Minibinder mutations against a Thermofilum DUF424 family protein

Target, a DUF424 family protein from Thermofilum: MPASNFLVTEGEVSLILRVHREQGYTIVAICDKELLGRTIVQGDLQLHISEEFFAGDEVDAHDVREIAERISTADSVVAFGEKACKALQRIYPSVSEAVVTVGGVPHVQVFRTLIE

Starting minibinder: MSIAEIVLEKAKENSGKKKLKSSKGKSKVIFNFIVSGPPKDLSKSETKELKKVLAKVLKKADPNISDRTLKKIVDIMAIQYSLTGEILFRLVIL

Computed backbone of the complex, before any changes:
Amino acid sequence: MPASNFLVTEGEVSLILRVHREQGYTIVAICDKELLGRTIVQGDLQLHISEEFFAGDEVDAHDVREIAERISTADSVVAFGEKACKALQRIYPSVSEAVVTVGGVPHVQVFRTLIE
Amino acid sequence: MSIAEIVLEKAKENSGKKKLKSSKGKSKVIFNFIVSGPPKDLSKSETKELKKVLAKVLKKADPNISDRTLKKIVDIMAIQYSLTGEILFRLVIL
């Protein structure tokens, strides 16, 4: 066991954020850092939080301004984890209505539409 | 079984087992999961069929969805499948 002497804080809130640009769409993938590479199991369902999709920049979950800027042009945001989902809720409060738990892990998928 | 057939089969299972309340002016997720696995290269024909099934499932879940919004969501879901091998339905329309 590593000796963690004092920095076990609620401020250890690293997210991993990845931007995909495909076919003219912007998709942002966000997960709690500790979830990257894990497989979440619920019944027969196995969901892999893949590095190919989620690996990216480390971002502080409390840095709402930076996260909001990073997702400002996103057509869709995919979030896995309590910290990732809460960060997204701070930016888009209505997200709280769509968060679900998969294998004990909060998850949400947001689609941005043009309201004309 | 193609990914499009798997999506359709899972949609039928969920429509009979889970009923989500729809808020006026909001779209709600119909499925808690669909397909998981490694990414797969889809042909143009396979991609077209997947998009057709996704559109059918989404239109049934939200009959008032605009064609523009439907196309956007379907296109993005197909892209996400090509990257992850997974399709997840939890919708929030902002």

All structures and binding outcomes here are computed predictions, not measurements.

The first mutant is L83Y+L88Q+V92L. In the starting binder, L83 on helix 3 touches target H20 and F53; on strand 3, L88 touches target L47 and F80, and V92 touches target A98. The mutant scores above the start and becomes the parent sequence. Y83 adds contact with target E52 and a hydrogen bond to E22, while Q88 hydrogen-bonds to target H107. L92 reaches target S94, V95 and V110 and extends the backbone pairing at target F111 to Q109. Fuller packing and new hydrogen bonds may both help, but no mutation is isolated.

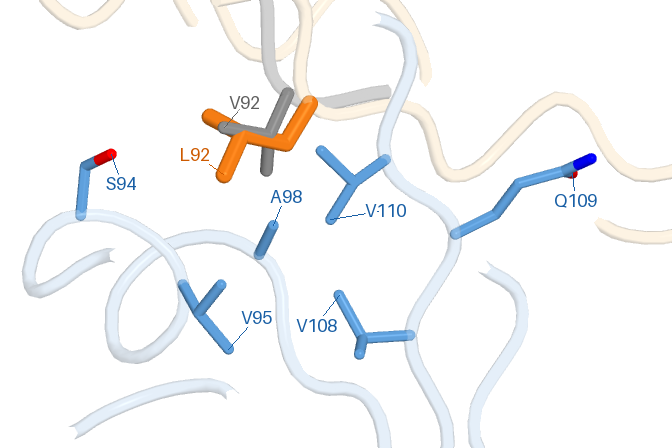
V92L near target S94, V95, A98 and V110, with the old side chain gray, the new one orange and target residues blue. Each close-up shows one of several predicted models, with close polar atoms joined by dashes; the text follows the consensus of the predictions, so the two can differ.

R68Q+K71R changes helix 3, where R68 rests on target L114 and K71 grazes target Y25. It scores level with the parent sequence, which stays. Q68 only brushes L114 and R71 remains marginal, suggesting that these peripheral contacts contribute little.

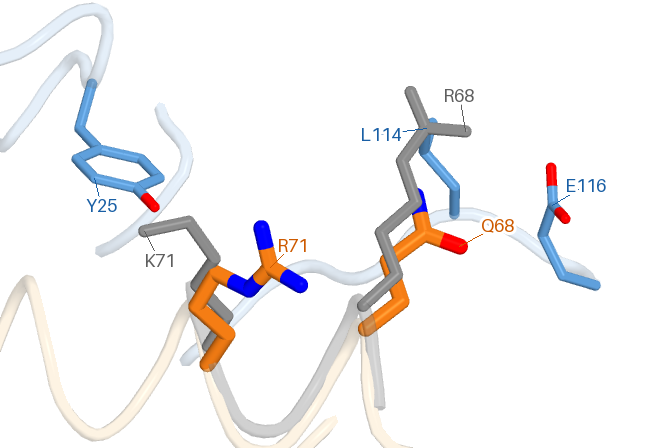
R68Q+K71R near target Y25, L114 and E116.

K71M+E86H replaces the same lysine and E86, which lies against target L47 from strand 3. The result is about even, and neither mutation is kept. M71 still skims target Y25, while H86 adds contact with target F80 and a hydrogen bond to the H48 backbone, without evident benefit.

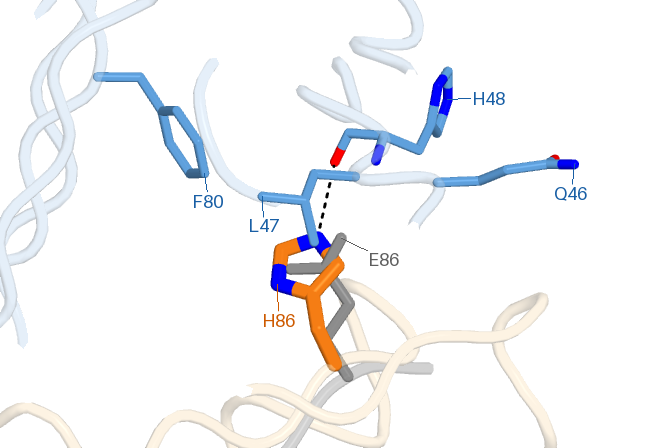
E86H near target L47, H48 and F80.

I79G+L91T+L92E alters I79 on helix 3, which meets target E22, Q23 and I27, and the strand 3 leucines: L91 on target Q109 and F111, and L92 among target V95, A98 and V110. It scores far below the parent sequence and is dropped. The binder can no longer be placed reliably, so its new contacts are unknown. Glycine may weaken the helix, threonine offers less nonpolar surface, and glutamate would put charge in a hydrophobic patch; any could contribute.

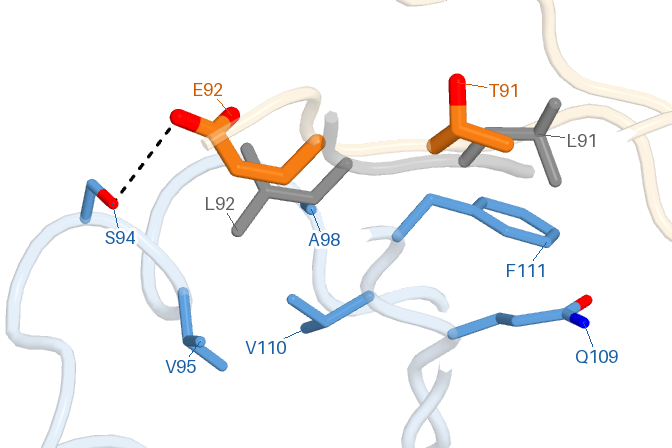
L91T+L92E with target V95, A98, Q109, V110 and F111.

In Y83I+R90N, the outgoing tyrosine hydrogen-bonds to target E22, and the strand 3 arginine to the backbone of target E97 and A98. The mutant scores about the same as the parent sequence and is not adopted. I83 retains only target E52 and F53, while N90 touches target V100 and hydrogen-bonds to H107. Binder Q88 gains a backbone hydrogen bond to target Q109, so gains may offset losses.

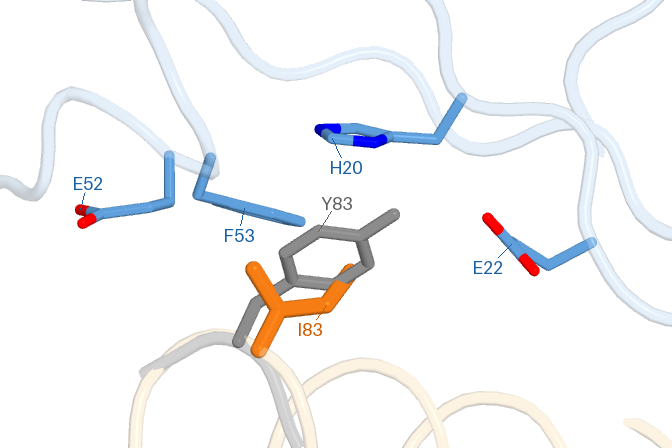
Y83I near target H20, E22, E52 and F53.

I34Y+Y83I+L91N combines that tyrosine replacement with changes to I34, which touches target L45 from strand 2, and L91, on target Q109 and F111. The outcome is essentially unchanged, and the parent sequence stands. Y34 extends to target L47 and V102, perhaps compensating as I83 loses target H20 and E22 and N91 loses target Q109.

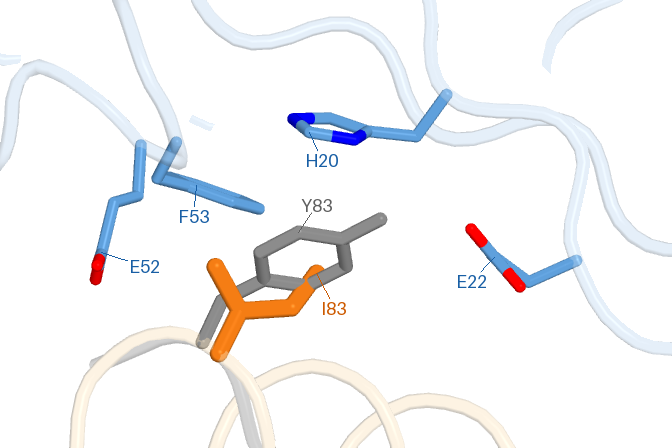
Y83I beside target H20, E22, E52 and F53.

I79H+Y83W changes helix 3 neighbors that together cover target H20, E22, Q23, I27, E52 and F53. The pair scores below the parent sequence and is discarded. Of those target residues, H79 keeps only E22 and W83 only E52 and F53, with no hydrogen bond to E22. The new rings probably fit this surface less closely.

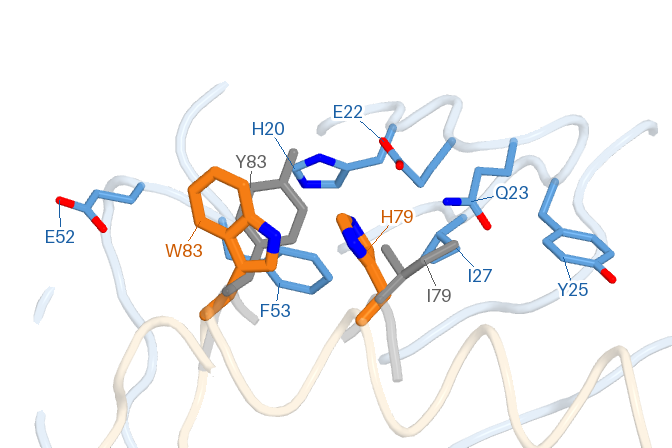
I79H+Y83W near target H20, E22, Q23, I27, E52 and F53.

I76S+L94S replaces I76 on helix 3, which nestles among target Y25, I27, D75, S76 and F111, and the terminal L94, which touches target Y92, V110 and R112. Scoring below the parent sequence, it is set aside. Binder S76 keeps only target F111, and binder S94 shifts to target I115, losing its backbone pairing with F111 and T113. Serine is probably too small and polar to anchor one or both sites.

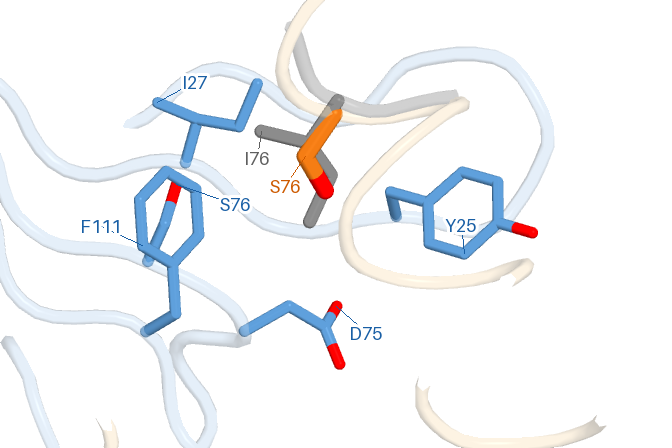
I76S near target Y25, I27, D75, S76 and F111.

T69A+Q88R+L92I changes a helix 3 contact with target T113, the glutamine bonded to target H107, and the leucine beside target V95. It roughly ties with the parent sequence, which is retained. A69 still touches T113, R88 lies against target F80 and H107, and I92 loses V95 but preserves the strand pairing. Isoleucine seems an adequate hydrophobic substitute.

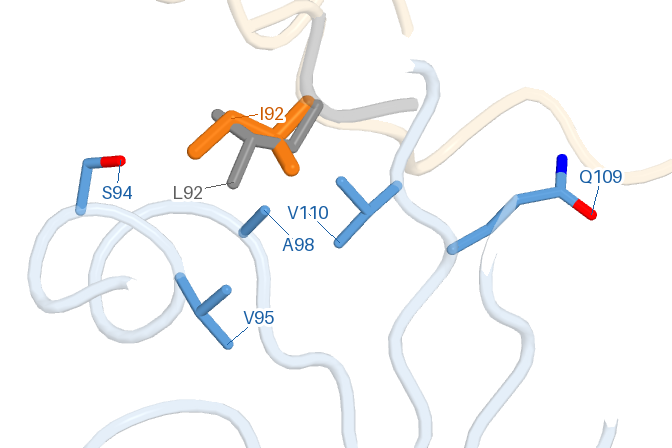
L92I near target S94, V95, A98 and V110.

R68A+L92I repeats that substitution and shortens the arginine resting on target L114. There is no appreciable change, and neither mutation carries forward. A68 has no lasting target contact, so the arginine appears dispensable. I92 covers the same patch as leucine, although here it pairs only with the backbone of target F111.

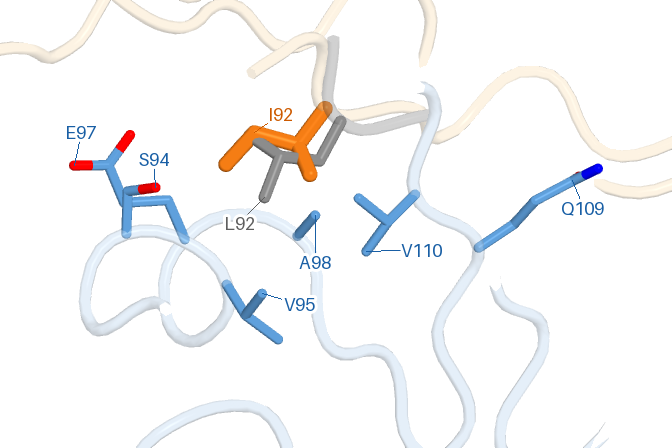
L92I with target S94, V95, A98, Q109 and V110.

F31D+Y83L+Q88P changes F31 on strand 2, which has no stable target contact, and the residues that hydrogen-bond to target E22 and H107. It scores on a par with the parent sequence and is not kept. D31 stays off the target, L83 touches target H20 and F53, and P88 touches target Q109. Both hydrogen bonds disappear, and the contacts do not explain why this is tolerated.

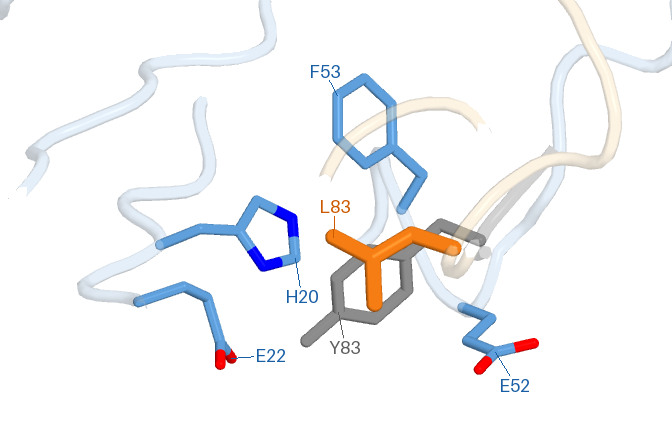
Y83L near target H20, E22, E52 and F53.

S23L+L91F changes S23 on strand 1, which makes no lasting target contact, and L91, on target Q109 and F111. This mutant scores above the parent sequence and replaces it. L23 now meets target E97, which also forms a salt bridge with binder K21. F91 keeps the leucine's partners, and its ring may suit the aromatic target F111. Either region could account for the gain.

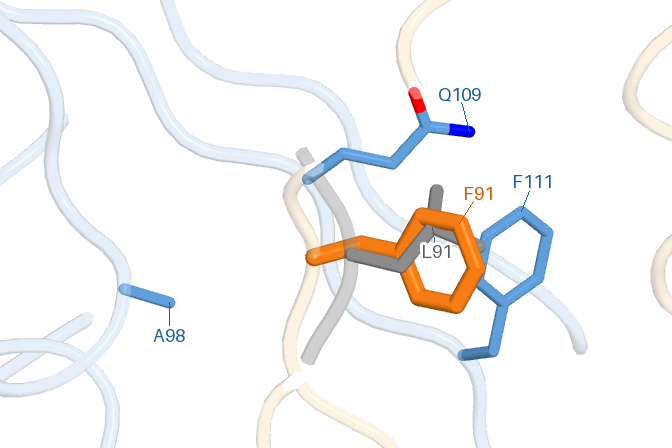
L91F near target A98, Q109 and F111.

R90M+F91W replaces that new phenylalanine and R90, which now simply rests on target V100. The result scores below the parent sequence and is rejected. Both residues keep the same partners, so the contacts offer no explanation, though tryptophan may be too bulky beside target F111.

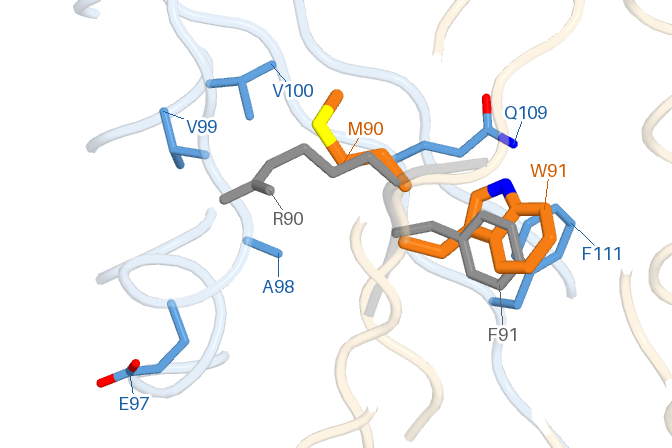
R90M+F91W near target V100, Q109 and F111.

V29W+K71L+R90M changes V29, which touches target E97 and A98 from strand 2, along with K71 near target Y25 and R90 on target V100. It scores level with the parent sequence, which remains in place. W29 keeps only A98, L71 stays marginal, and M90 adds target H107 and a backbone hydrogen bond to Q109. Methionine is tolerated here, making F91W the likelier cause of the preceding drop.

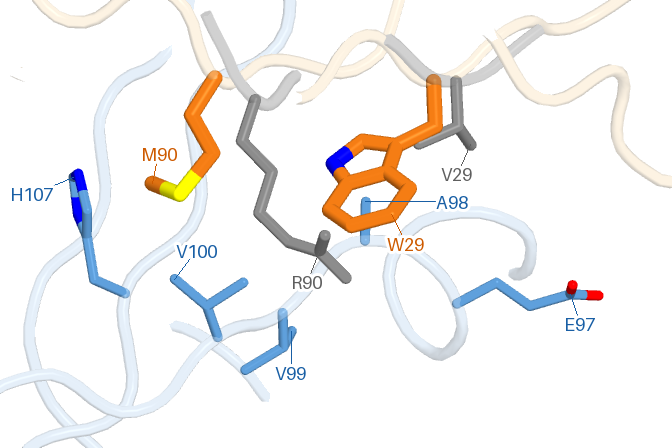
V29W+R90M near target E97, A98, V100 and H107.

L23A+M77L+Y83I alters L23 on target E97, M77 on helix 3, which grazes target F111, and Y83, bonded to target E22. It scores below the parent sequence and is not carried forward. L77 settles against F111, but I83 loses E22, A23 leaves the target, and binder K21 and V29 lose E97. Since Y83I also appears in mutants that score level, the loss around target E97 is the more plausible cause.

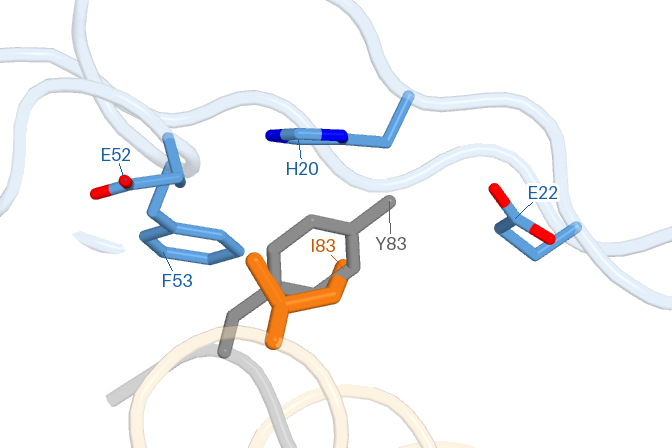
Y83I with target H20, E22, E52 and F53.

E86F+Q88D+R90N runs along strand 3, where E86 touches target L47, both E86 and Q88 hydrogen-bond to target H107, and R90 touches target V100. It scores above the parent sequence, and all three mutations are kept. F86 spans target L47 and F80, D88 preserves a bond to H107, and N90 stays on V100. D88 and N90 both add backbone hydrogen bonds to target Q109, and binder F31 reaches target A98 and V100. Phenylalanine probably suits the nonpolar patch, while the shorter side chains may let the strand sit closer.

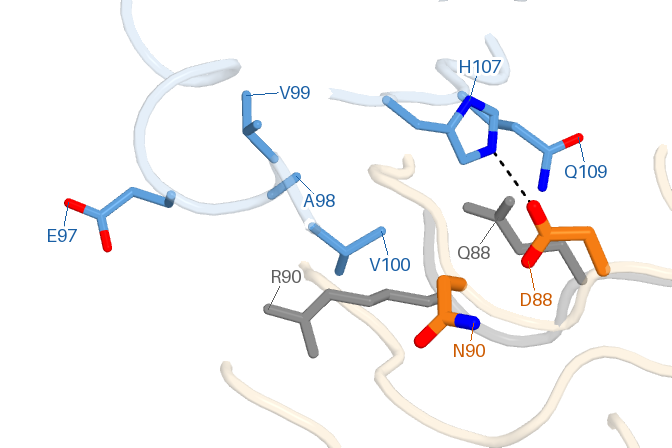
Q88D+R90N near target A98, V100, H107 and Q109.

The best design carries S23L+L83Y+E86F+L88D+R90N+L91F+V92L. It scores far above the start, with a confidently predicted interface.

Final sequence: MSIAEIVLEKAKENSGKKKLKSLKGKSKVIFNFIVSGPPKDLSKSETKELKKVLAKVLKKADPNISDRTLKKIVDIMAIQYSYTGFIDFNFLIL

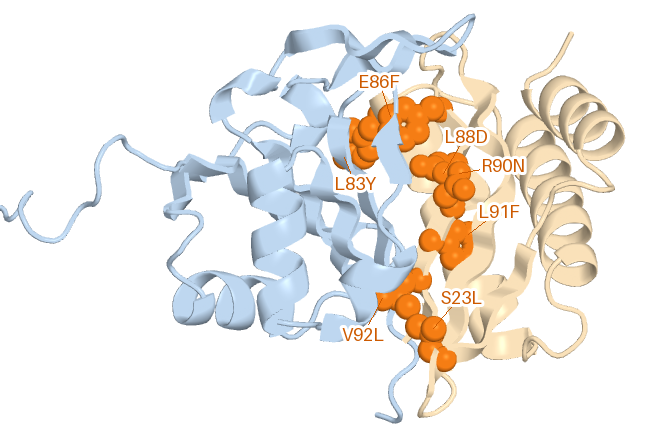
The final complex, with the target pale blue, the binder pale orange and side chains that differ from the start as orange spheres.

The predictions favor a binder strand that pairs with the target backbone at Q109, F111 and T113, supported by hydrophobic side chains: F86 against target L47 and F80, F91 against target F111, leucine or isoleucine at 92 beside target V110, and L94 against target Y92. Short polar residues at binder 88 and 90 suit the area around target H107 and Q109.

On helix 3, they favor aliphatic I76 and I79 around target I27. Binder Y83 covers target F53 and bonds to E22, although leucine and isoleucine are tolerated in some combinations. Binder K21 and L23 appear useful against target E97, whereas binder positions 68 and 71 accept varied residues.

Because the mutations come in groups, these preferences are inferences. The predictions disfavor combinations that put small or polar residues at binder 76, 79 or 94, charge at 92, tryptophan at 91 or alanine at 23.